# Fitting an antibody to a helix and strand of an aldolase

The surface this antibody covers is mostly one face of a helix, rich in charged side chains, together with the strand beside it. It belongs to ketohydroxyglutarate aldolase from Ornithinimicrobium cerasi, and the sequence used may be just one domain of that protein. The binder is an antibody Fv, made of paired heavy and light variable domains.

Target sequence: MTSRRVTVTVDDGHVDAVLDVAAELARRGMTVESVLQALGIVTGTADHPEELRDVPGVLSVDAEQDVRLAPPGADVQAAEVSPDG

Starting design: VH: DVQLQESGPSLVKPSQTLSLTCSVTGDSDSSVSDSWIRKFPGNRLEYMGFVPSSSNAHYNPSLKSRISITRDTSKNQYYLDLNSVTTEDTATYYCANDRATYWGQGTLVTVSA VL: DIVLTQSPATLSVTPGNSVSLSCRASQSVIFLLHWYQQKSHESPRLLIKYASSLLSGIPSRFSGSGSGTDFTLSINSVETEDFGMYFCQQDYTPIETFGGGTKLEIK

Modelled complex:
Amino acid sequence: MTSRRVTVTVDDGHVDAVLDVAAELARRGMTVESVLQALGIVTGTADHPEELRDVPGVLSVDAEQDVRLAPPGADVQAAEVSPDG
Amino acid sequence: DVQLQESGPSLVKPSQTLSLTCSVTGDSDSSVSDSWIRKFPGNRLEYMGFVPSSSNAHYNPSLKSRISITRDTSKNQYYLDLNSVTTEDTATYYCANDRATYWGQGTLVTVSA
Amino acid sequence: DIVLTQSPATLSVTPGNSVSLSCRASQSVIFLLHWYQQKSHESPRLLIKYASSLLSGIPSRFSGSGSGTDFTLSINSVETEDFGMYFCQQDYTPIETFGGGTKLEIK
């Protein structure tokens, strides 16, 4: 199973609160890659993003979908070969 | 402030279950997660597991299948059970809050025939 | 699993001198690295959280630095009450791990 990239928004901009939330996210299975304290944002990856929403202080959890590159035969053309899903 | 206190037997025979209780008191009214950590002879610390306030316990894989951490929120008590102990489980056992900011006094448990 | 390697294992120091204790992680823990002190017959006491944030009530002679994989605890002008064990601990993974400890002893 591929981990999904997630962006977690923290509901309080207090410096210690954001770090505390990041630590709890990590304990709940998030691989934390960055903490943007001034913005209240924690980014990383998680196998089970839905479990992160219960962490105290979390305002939202936004998980990205996997993005596949166009097949080599469909090389990135400006035409309608843009098969983004 | 939060205060934690471990209680239970100090001597357990091999193959038995080690059972300890963590009693939590203090100003905090929060449903605090409980953690168990042990310190072996020779000063090595091992995180055993924790039980969050709202979900299932998480256990160190090295203790998987032998460990159970449960709670009674009405008593502010948490319970550690470690099955099938051997002399290698001799250690000082601590309970702590989920971020290990507050620790109990620790209780030495000796596993000996 | 994240292994925390502390060095040296034992550090002998004369009170008044300054020391630095090292903790190296086998992979990045960003800044989710904490330092504990444990004196004989006492429970561990949290000194520093998140690599560098000194807890309230801890003397200012203690400080922490580092990020990623390399972390340092520094004690300026060691006092006799500072002797004991020092452990680093990470909570970057669901099951936290501790370093093997550094014993700070009187020279």
């Amino acid at each position: 199973m591929t981990s999904r990239r997630v962006t977690v928004t923290v509901d309080d901009g207090h410096v210690d609160a954001v770090l505390d939330v990041a630590a709890e996210l990590a304990r709940r299975g998030m691989t934390v890659e960055s903490v943007l304290q001034a913005l209240g944002i924690v980014t990383g990856t998680a196998d089970h993003p839905e479990e992160l929403r219960d962490v105290p202080g979390v305002l939202s959890v936004d998980a990205e979908q996997d993005v596949r590159l166009a097949p080599p035969g469909a090389d990135v053309q400006a035409a309608e070969v843009s098969p983004d899903g | 402030d939060v205060q934690l206190q471990e209680s239970g037997p100090s001597l357990v025979k091999p193959s038995q279950t080690l059972s300890l209780t963590c009693s939590v008191t203090g100003d905090s009214d929060s449903s605090v997660s409980d953690s168990w950590i042990r310190k072996f002879p020779g000063n090595r610390l091992e995180y055993m597991g924790f039980v969050p306030s709202s979900s299932n316990a998480h256990y160190n894989p090295s203790l998987k299948s032998r460990i159970s951490i449960t709670r009674d929120t009405s008593k502010n008590q948490y319970y550690l059970d470690l099955n099938s102990v051997t002399t290698e489980d001799t250690a000082t056992y601590y309970c702590a809050n989920d971020r290990a900011t507050y620790w109990g006094q620790g209780t030495l448990v000796t596993v000996s025939a | 699993d994240i292994v925390l390697t502390q060095s040296p294992a034992t550090l002998s120091v004369t009170p008044g001198n300054s020391v630095s204790l090292s903790c190296r992680a086998s992979q990045s823990v960003i800044f989710l690295l904490h330092w504990y002190q444990q004196k004989s017959h006492e429970s561990p006491r949290l000194l520093i959280k998140y690599a560098s944030s000194l807890l309230s009530g801890i003397p200012s002679r203690f400080s922490g630095s580092g990020s990623g994989t390399d972390f340092t605890l520094s004690i300026n002008s060691v006092e006799t009450e500072d002797f004991g064990m020092y452990f680093c601990q990470q909570d970057y993974t669901p099951i936290e791990t501790f370093g093997g400890g550094t014993k700070l002893e009187i020279k």

Every structure and outcome here is computed, and none comes from a binding measurement. Numbering runs sequentially along each chain rather than following an antibody scheme. Binder residues are marked heavy or light, and the rest belong to the target.

The target helix presents L19 and A23, the acidic D20 and E24, and the basic R27 and R28. The strand supplies V32 and V35. Each trial alters the current lead, initially the starting design, and is compared with it.

## 1. What does light Y50→K do in CDR-L2?

Prediction: The swap is expected to reduce affinity, so it is dropped.

The tyrosine rests against target L19 and D20, hydrogen-bonding to the backbone of both and to the D20 side chain. Lysine might seem a natural partner for aspartate, but the model cannot place this variant on the target with confidence. A flexible, charged chain is probably a poor substitute for a ring that combines a broad surface with a hydroxyl group.

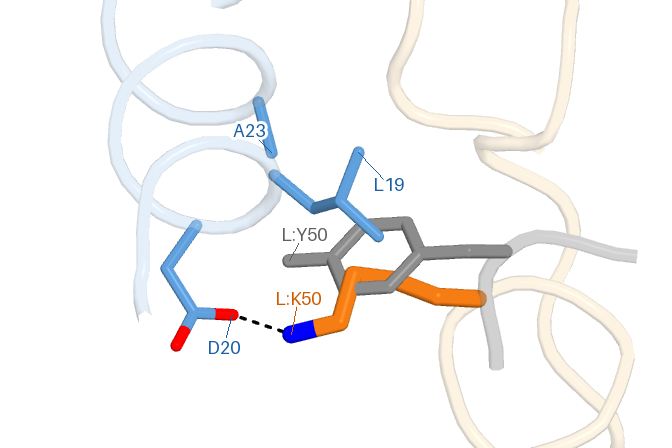
Light Y50→K beside target L19, D20 and A23, with the old side chain in gray, the new one in orange and target residues in blue. The close-ups each come from a single predicted structure, whose polar contacts are dashed; the text follows the consensus of the predictions, so the two can differ.

## 2. How do heavy S54→L and light Y50→T fare together?

Prediction: Predicted affinity is lower, and neither swap is kept.

Heavy S54, in CDR-H2, only grazes target R28. Threonine at light 50 retains a hydroxyl but lacks tyrosine's reach toward L19 and D20. Again no reliable bound structure emerges. Losing the ring would fit the first trial, though the leucine may also contribute.

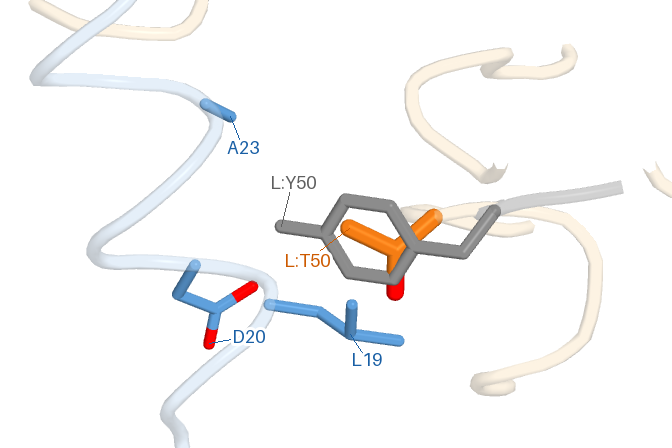
Light Y50→T with target L19, D20 and A23.

## 3. What follows from heavy P52→D in CDR-H2?

Prediction: Predicted affinity is about the same, so the starting design stays.

Aspartate, like proline, just brushes target R28, and forms no salt bridge with it. Elsewhere, light K49 gains a salt bridge to D20, while heavy R99 loses its packing and backbone hydrogen bond there. Placing an acid near an arginine does not guarantee that they pair.

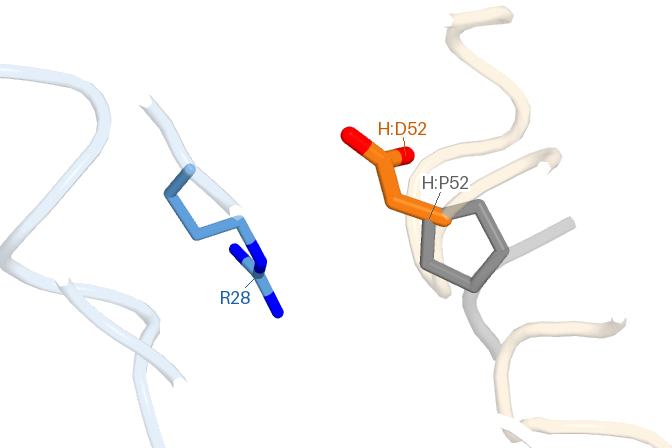
Heavy P52→D next to target R28.

## 4. What about heavy S35→D with light F31→L?

Prediction: This pair is expected to enhance affinity, and both swaps enter the current lead.

In CDR-H1, the serine hardly reaches target R27, whereas aspartate forms a salt bridge with it. In CDR-L1, leucine keeps phenylalanine's contact with L19 but gives up V35.

The surroundings adjust too. Heavy S33 now hydrogen-bonds to R27, and light K49 pairs with D20. Heavy R99 trades its packing and backbone hydrogen bond at D20 for packing against R27, and heavy D98 no longer sits close to the like-charged E24. Better charge matching is a plausible explanation, but neither swap is tested alone.

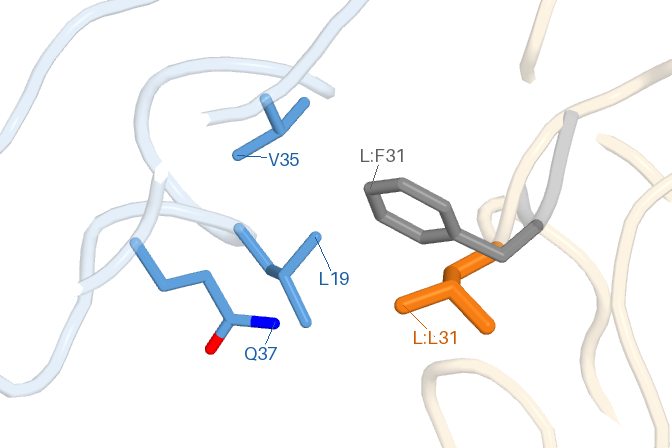
Light F31→L with target L19, V35 and Q37.

## 5. What does heavy P52→F change?

Prediction: The design is more likely to bind, by the model, and the phenylalanine is carried forward.

In the current lead, this CDR-H2 proline has no lasting contact with the target. Phenylalanine lies against both R27 and R28. Arginine offers a hydrocarbon stem and a flat charged tip, both good surfaces for an aromatic ring. That may be why phenylalanine helps where the shorter aspartate made no difference.

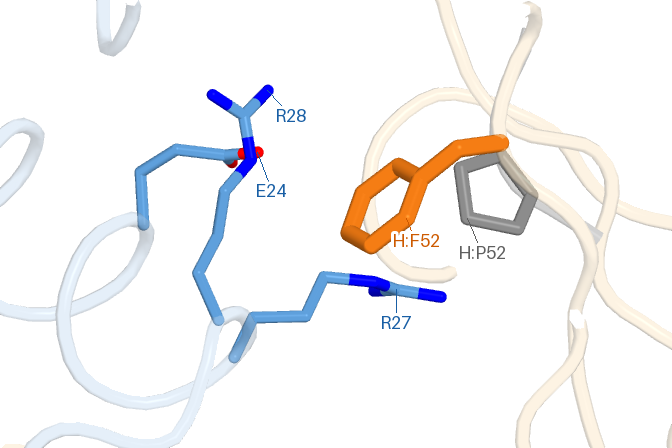
Heavy P52→F with target E24, R27 and R28.

## 6. How does heavy R99→K fare in CDR-H3?

Prediction: Predicted affinity is much lower, and the arginine stays.

Heavy R99 now forms salt bridges with target D20 and E24 while packing against A23, E24 and R27. Lysine has the same charge, yet only skims these residues. Arginine's longer reach and broad guanidinium group seem necessary to span the acids on neighboring helical turns.

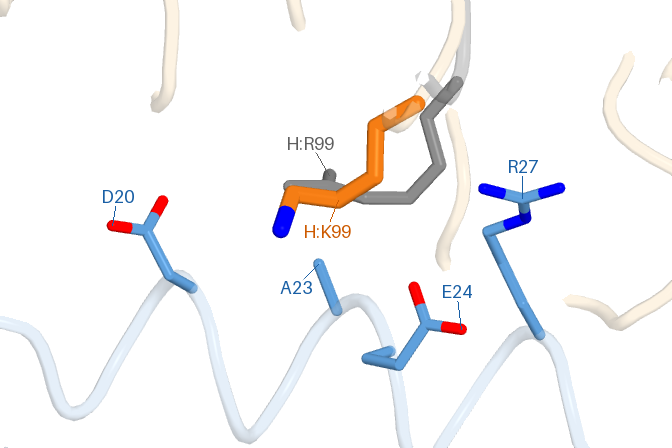
Heavy R99→K with target D20, A23, E24 and R27.

## 7. What happens with heavy R99→D?

Prediction: The swap is expected to reduce affinity sharply and is discarded.

The model finds no trustworthy binding arrangement, so there are no new contacts to interpret. Aspartate is too short to reproduce the arginine's packing, and it would presumably bring negative charge toward target D20 and E24.

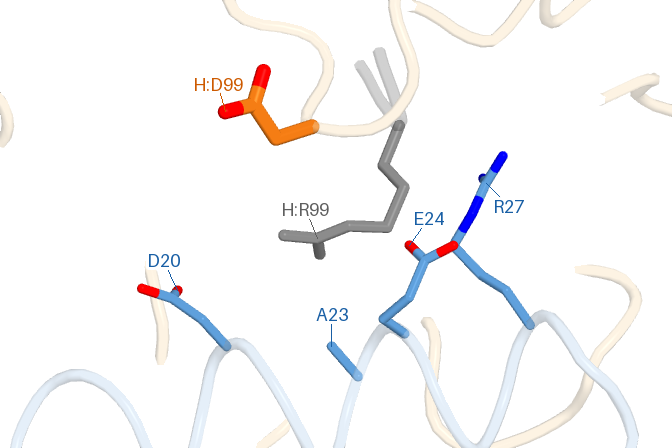
Heavy R99→D with target D20, A23, E24 and R27.

## 8. And heavy R99→P?

Prediction: This variant is less likely to bind, by the model, so the current lead stands.

Proline holds no steady contact with the target, leaving this position without its links to D20 and E24. Neighboring heavy D98 picks up a salt bridge to R27. That might explain why the predicted loss is smaller than with lysine or aspartate.

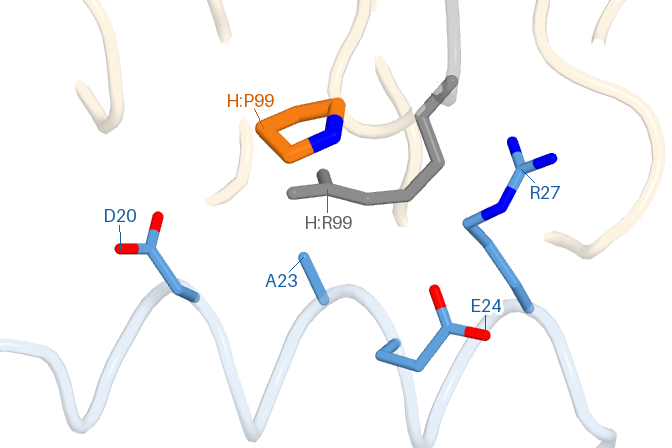
Heavy R99→P with target D20, A23, E24 and R27.

## 9. What does light K49→H do in the framework?

Prediction: Predicted affinity is lower, and the lysine is retained.

Light K49 forms a salt bridge with target D20. Histidine, shorter and mostly neutral at physiological pH, scarcely touches it. Light I30 also loses contact with V32, and light Y50 loses its hydrogen bond to the L19 backbone. This framework charge appears to help seat the light chain.

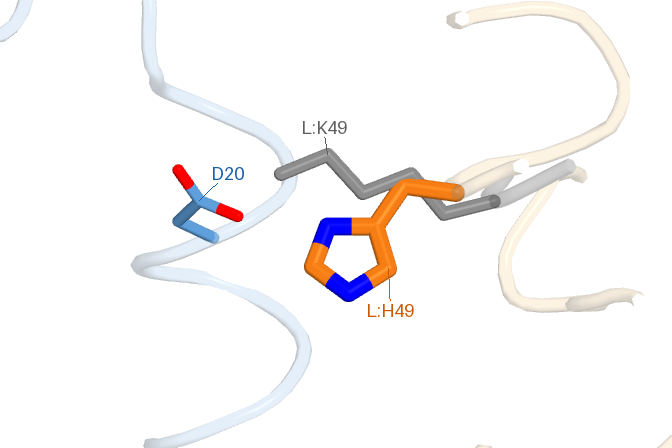
Light K49→H beside target D20.

## 10. What is the effect of heavy F50→D in CDR-H2?

Prediction: The change is expected to reduce affinity, so it is left behind.

Phenylalanine packs against target R27, and aspartate replaces that contact with a salt bridge. Heavy H58 also gains packing and a backbone hydrogen bond at R27, but heavy F52 loses its contact with that residue. R27 already has acidic partners in heavy D35 and light E96, so another acid probably offers less than the aromatic cover it displaces.

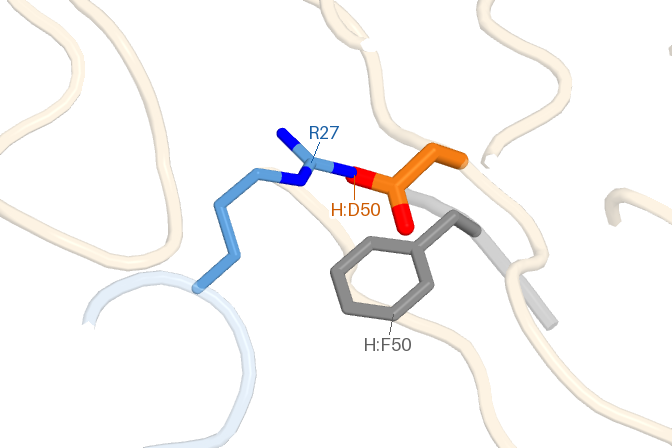
Heavy F50→D beside target R27.

## 11. How does light I30→L fare in CDR-L1?

Prediction: Predicted affinity is higher, and this design becomes the current lead.

Both side chains rest on target V32 in the strand. Leucine branches farther from the backbone than isoleucine and may fit a little differently, but the contacts do not explain the gain.

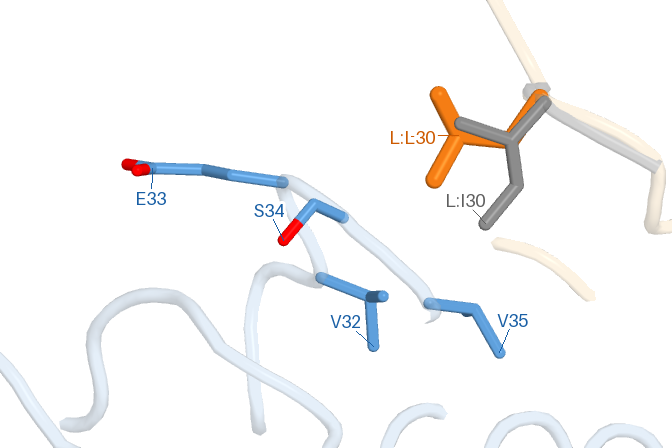
Light I30→L along target V32, E33, S34 and V35.

## 12. What comes of pairing heavy R99→P with light Y92→Q?

Prediction: The design is far less likely to bind, by the model, and both swaps are set aside.

Proline again gives up the arginine's salt bridges and packing. In CDR-L3, glutamine preserves tyrosine's hydrogen bond to the target V32 backbone but not its packing there. Light L32 loses A23, while heavy V32 reaches target P56 and light P94 reaches G29.

The proline was already unfavorable alone in an earlier lead, so it probably accounts for part of the drop. Glutamine's share cannot be isolated.

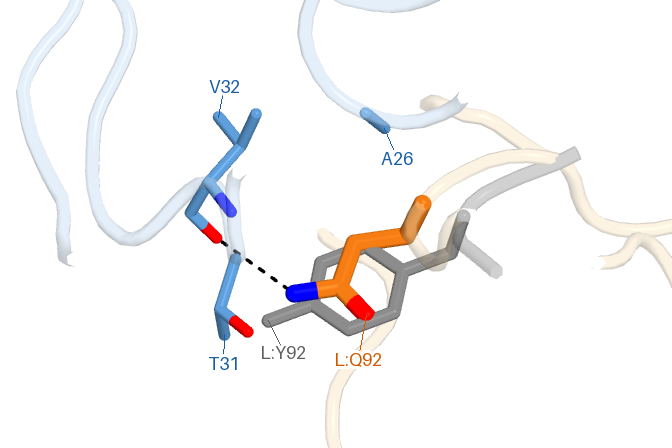
Light Y92→Q with target A26, T31 and V32.

## 13. What does light Y92→K do on its own?

Prediction: The swap is expected to enhance affinity and joins the current lead.

Like glutamine, lysine keeps the hydrogen bond to the target V32 backbone without packing on that residue. Light L32 shifts from A23 to L19, and light Y50 loses its bond to the L19 backbone. The ring at light 92 thus appears dispensable, although these contacts give no clear reason for preferring lysine.

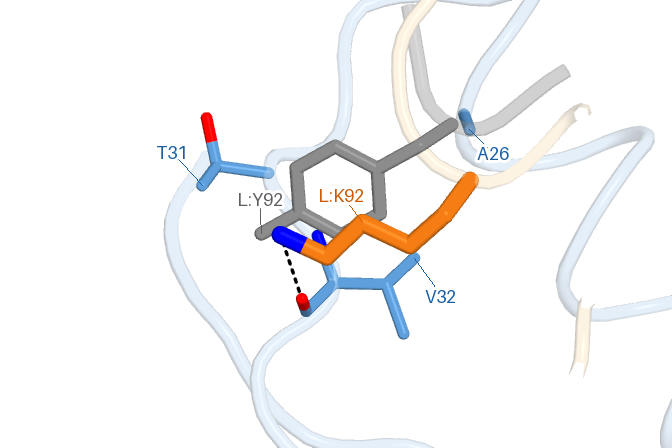
Light Y92→K with target A26, T31 and V32.

## 14. How do light K49→Y and light E96→R fare together?

Prediction: Predicted affinity is far lower, so neither is adopted.

Tyrosine at the framework position loses the salt bridge to target D20 and makes no stable contact in its place. In CDR-L3, glutamate's salt bridge to R27 gives way to an arginine pressed against R27, putting like charges together.

Heavy R99 also stops packing on A23 and R27, and heavy D98 comes close to E24. Light Y50 gains contacts with A23 and the L19 backbone, apparently too little to compensate. Both swaps undo a charge pairing, and either could drive the loss.

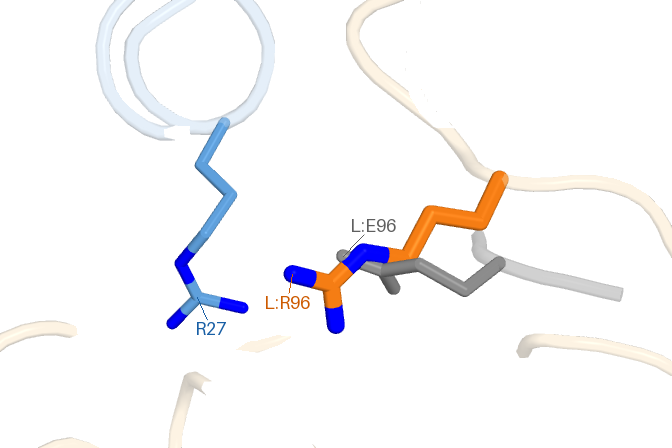
Light E96→R beside target R27.

## 15. What does heavy F50→Y change?

Prediction: Predicted affinity is essentially unchanged, and the current lead keeps phenylalanine.

Tyrosine packs against target R27 just as phenylalanine does, and its hydroxyl finds no new partner on the target. Taken with the aspartate trial, this suggests that the ring is what matters at this CDR-H2 position.

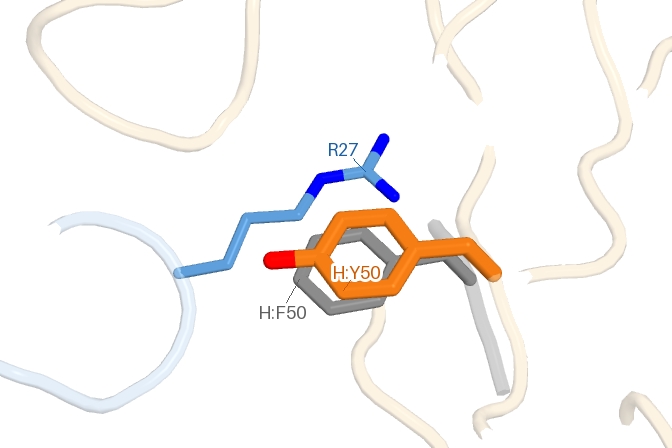
Heavy F50→Y beside target R27.

## 16. What about light L32→I in CDR-L1?

Prediction: The design is about as likely to bind, by the model, so the leucine remains.

Either side chain sits against target L19. Unlike nearby light 30, this position seems indifferent to where the hydrocarbon branches.

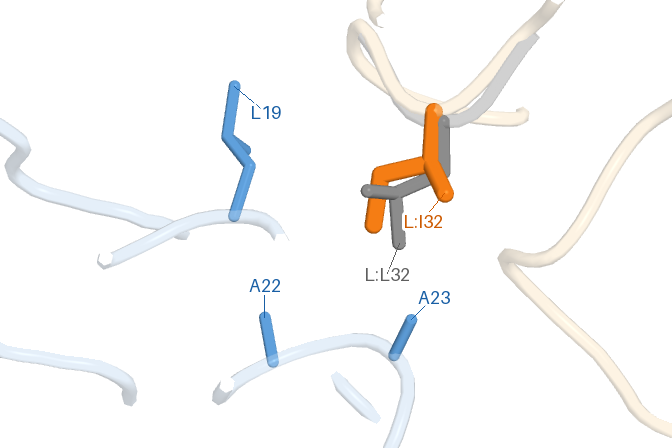
Light L32→I with target L19, A22 and A23.

## What this target wants from a binder

The best design is the one from trial 13, carrying heavy S35→D and P52→F with light I30→L, F31→L and Y92→K. Its predicted affinity is far higher than that of the starting design, and its interface is modelled with confidence.

Final design: VH: DVQLQESGPSLVKPSQTLSLTCSVTGDSDSSVSDDWIRKFPGNRLEYMGFVFSSSNAHYNPSLKSRISITRDTSKNQYYLDLNSVTTEDTATYYCANDRATYWGQGTLVTVSA VL: DIVLTQSPATLSVTPGNSVSLSCRASQSVLLLLHWYQQKSHESPRLLIKYASSLLSGIPSRFSGSGSGTDFTLSINSVETEDFGMYFCQQDKTPIETFGGGTKLEIK

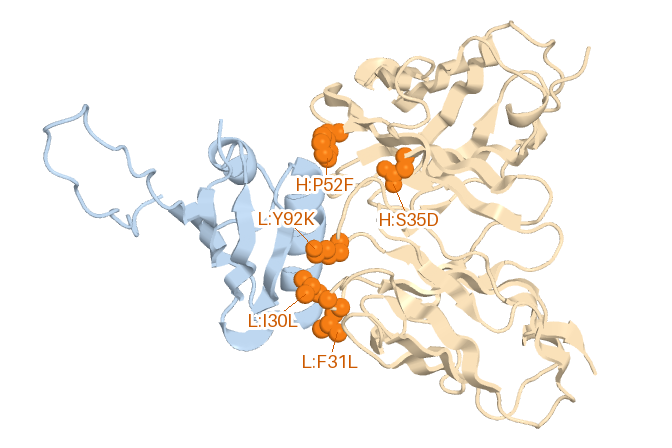
The whole final complex, with the target in pale blue, the binder in pale orange and side chains that differ from the start as orange spheres.

The predictions favor surrounding target R27 with both acids and rings. Heavy D35 and light E96 supply salt bridges, heavy S33 and Y47 add hydrogen bonds, and heavy F50 and F52 provide aromatic cover, with heavy F52 extending to R28. Tyrosine serves equally well at heavy 50.

On the acidic part of the helix, they favor arginine specifically at heavy 99, spanning D20 and E24, and lysine at light 49 opposite D20. Light 50 is best left as a tyrosine that both packs and hydrogen-bonds. Aliphatic side chains suit the nonpolar patches, with leucines at light 31 and 32 against L19 and at light 30 against target V32. Light 92 hydrogen-bonds to the strand's backbone, and lysine is the preferred residue among those tried.

The predictions argue against replacing heavy R99, even with lysine, and against removing the ring at heavy 50 or light 50 or the charge at light 49. A positive residue facing R27 from light 96 also looks risky, though it is tested only in combination. Matching charge appears to help most when the side chain reaches its partner and the surrounding packing survives.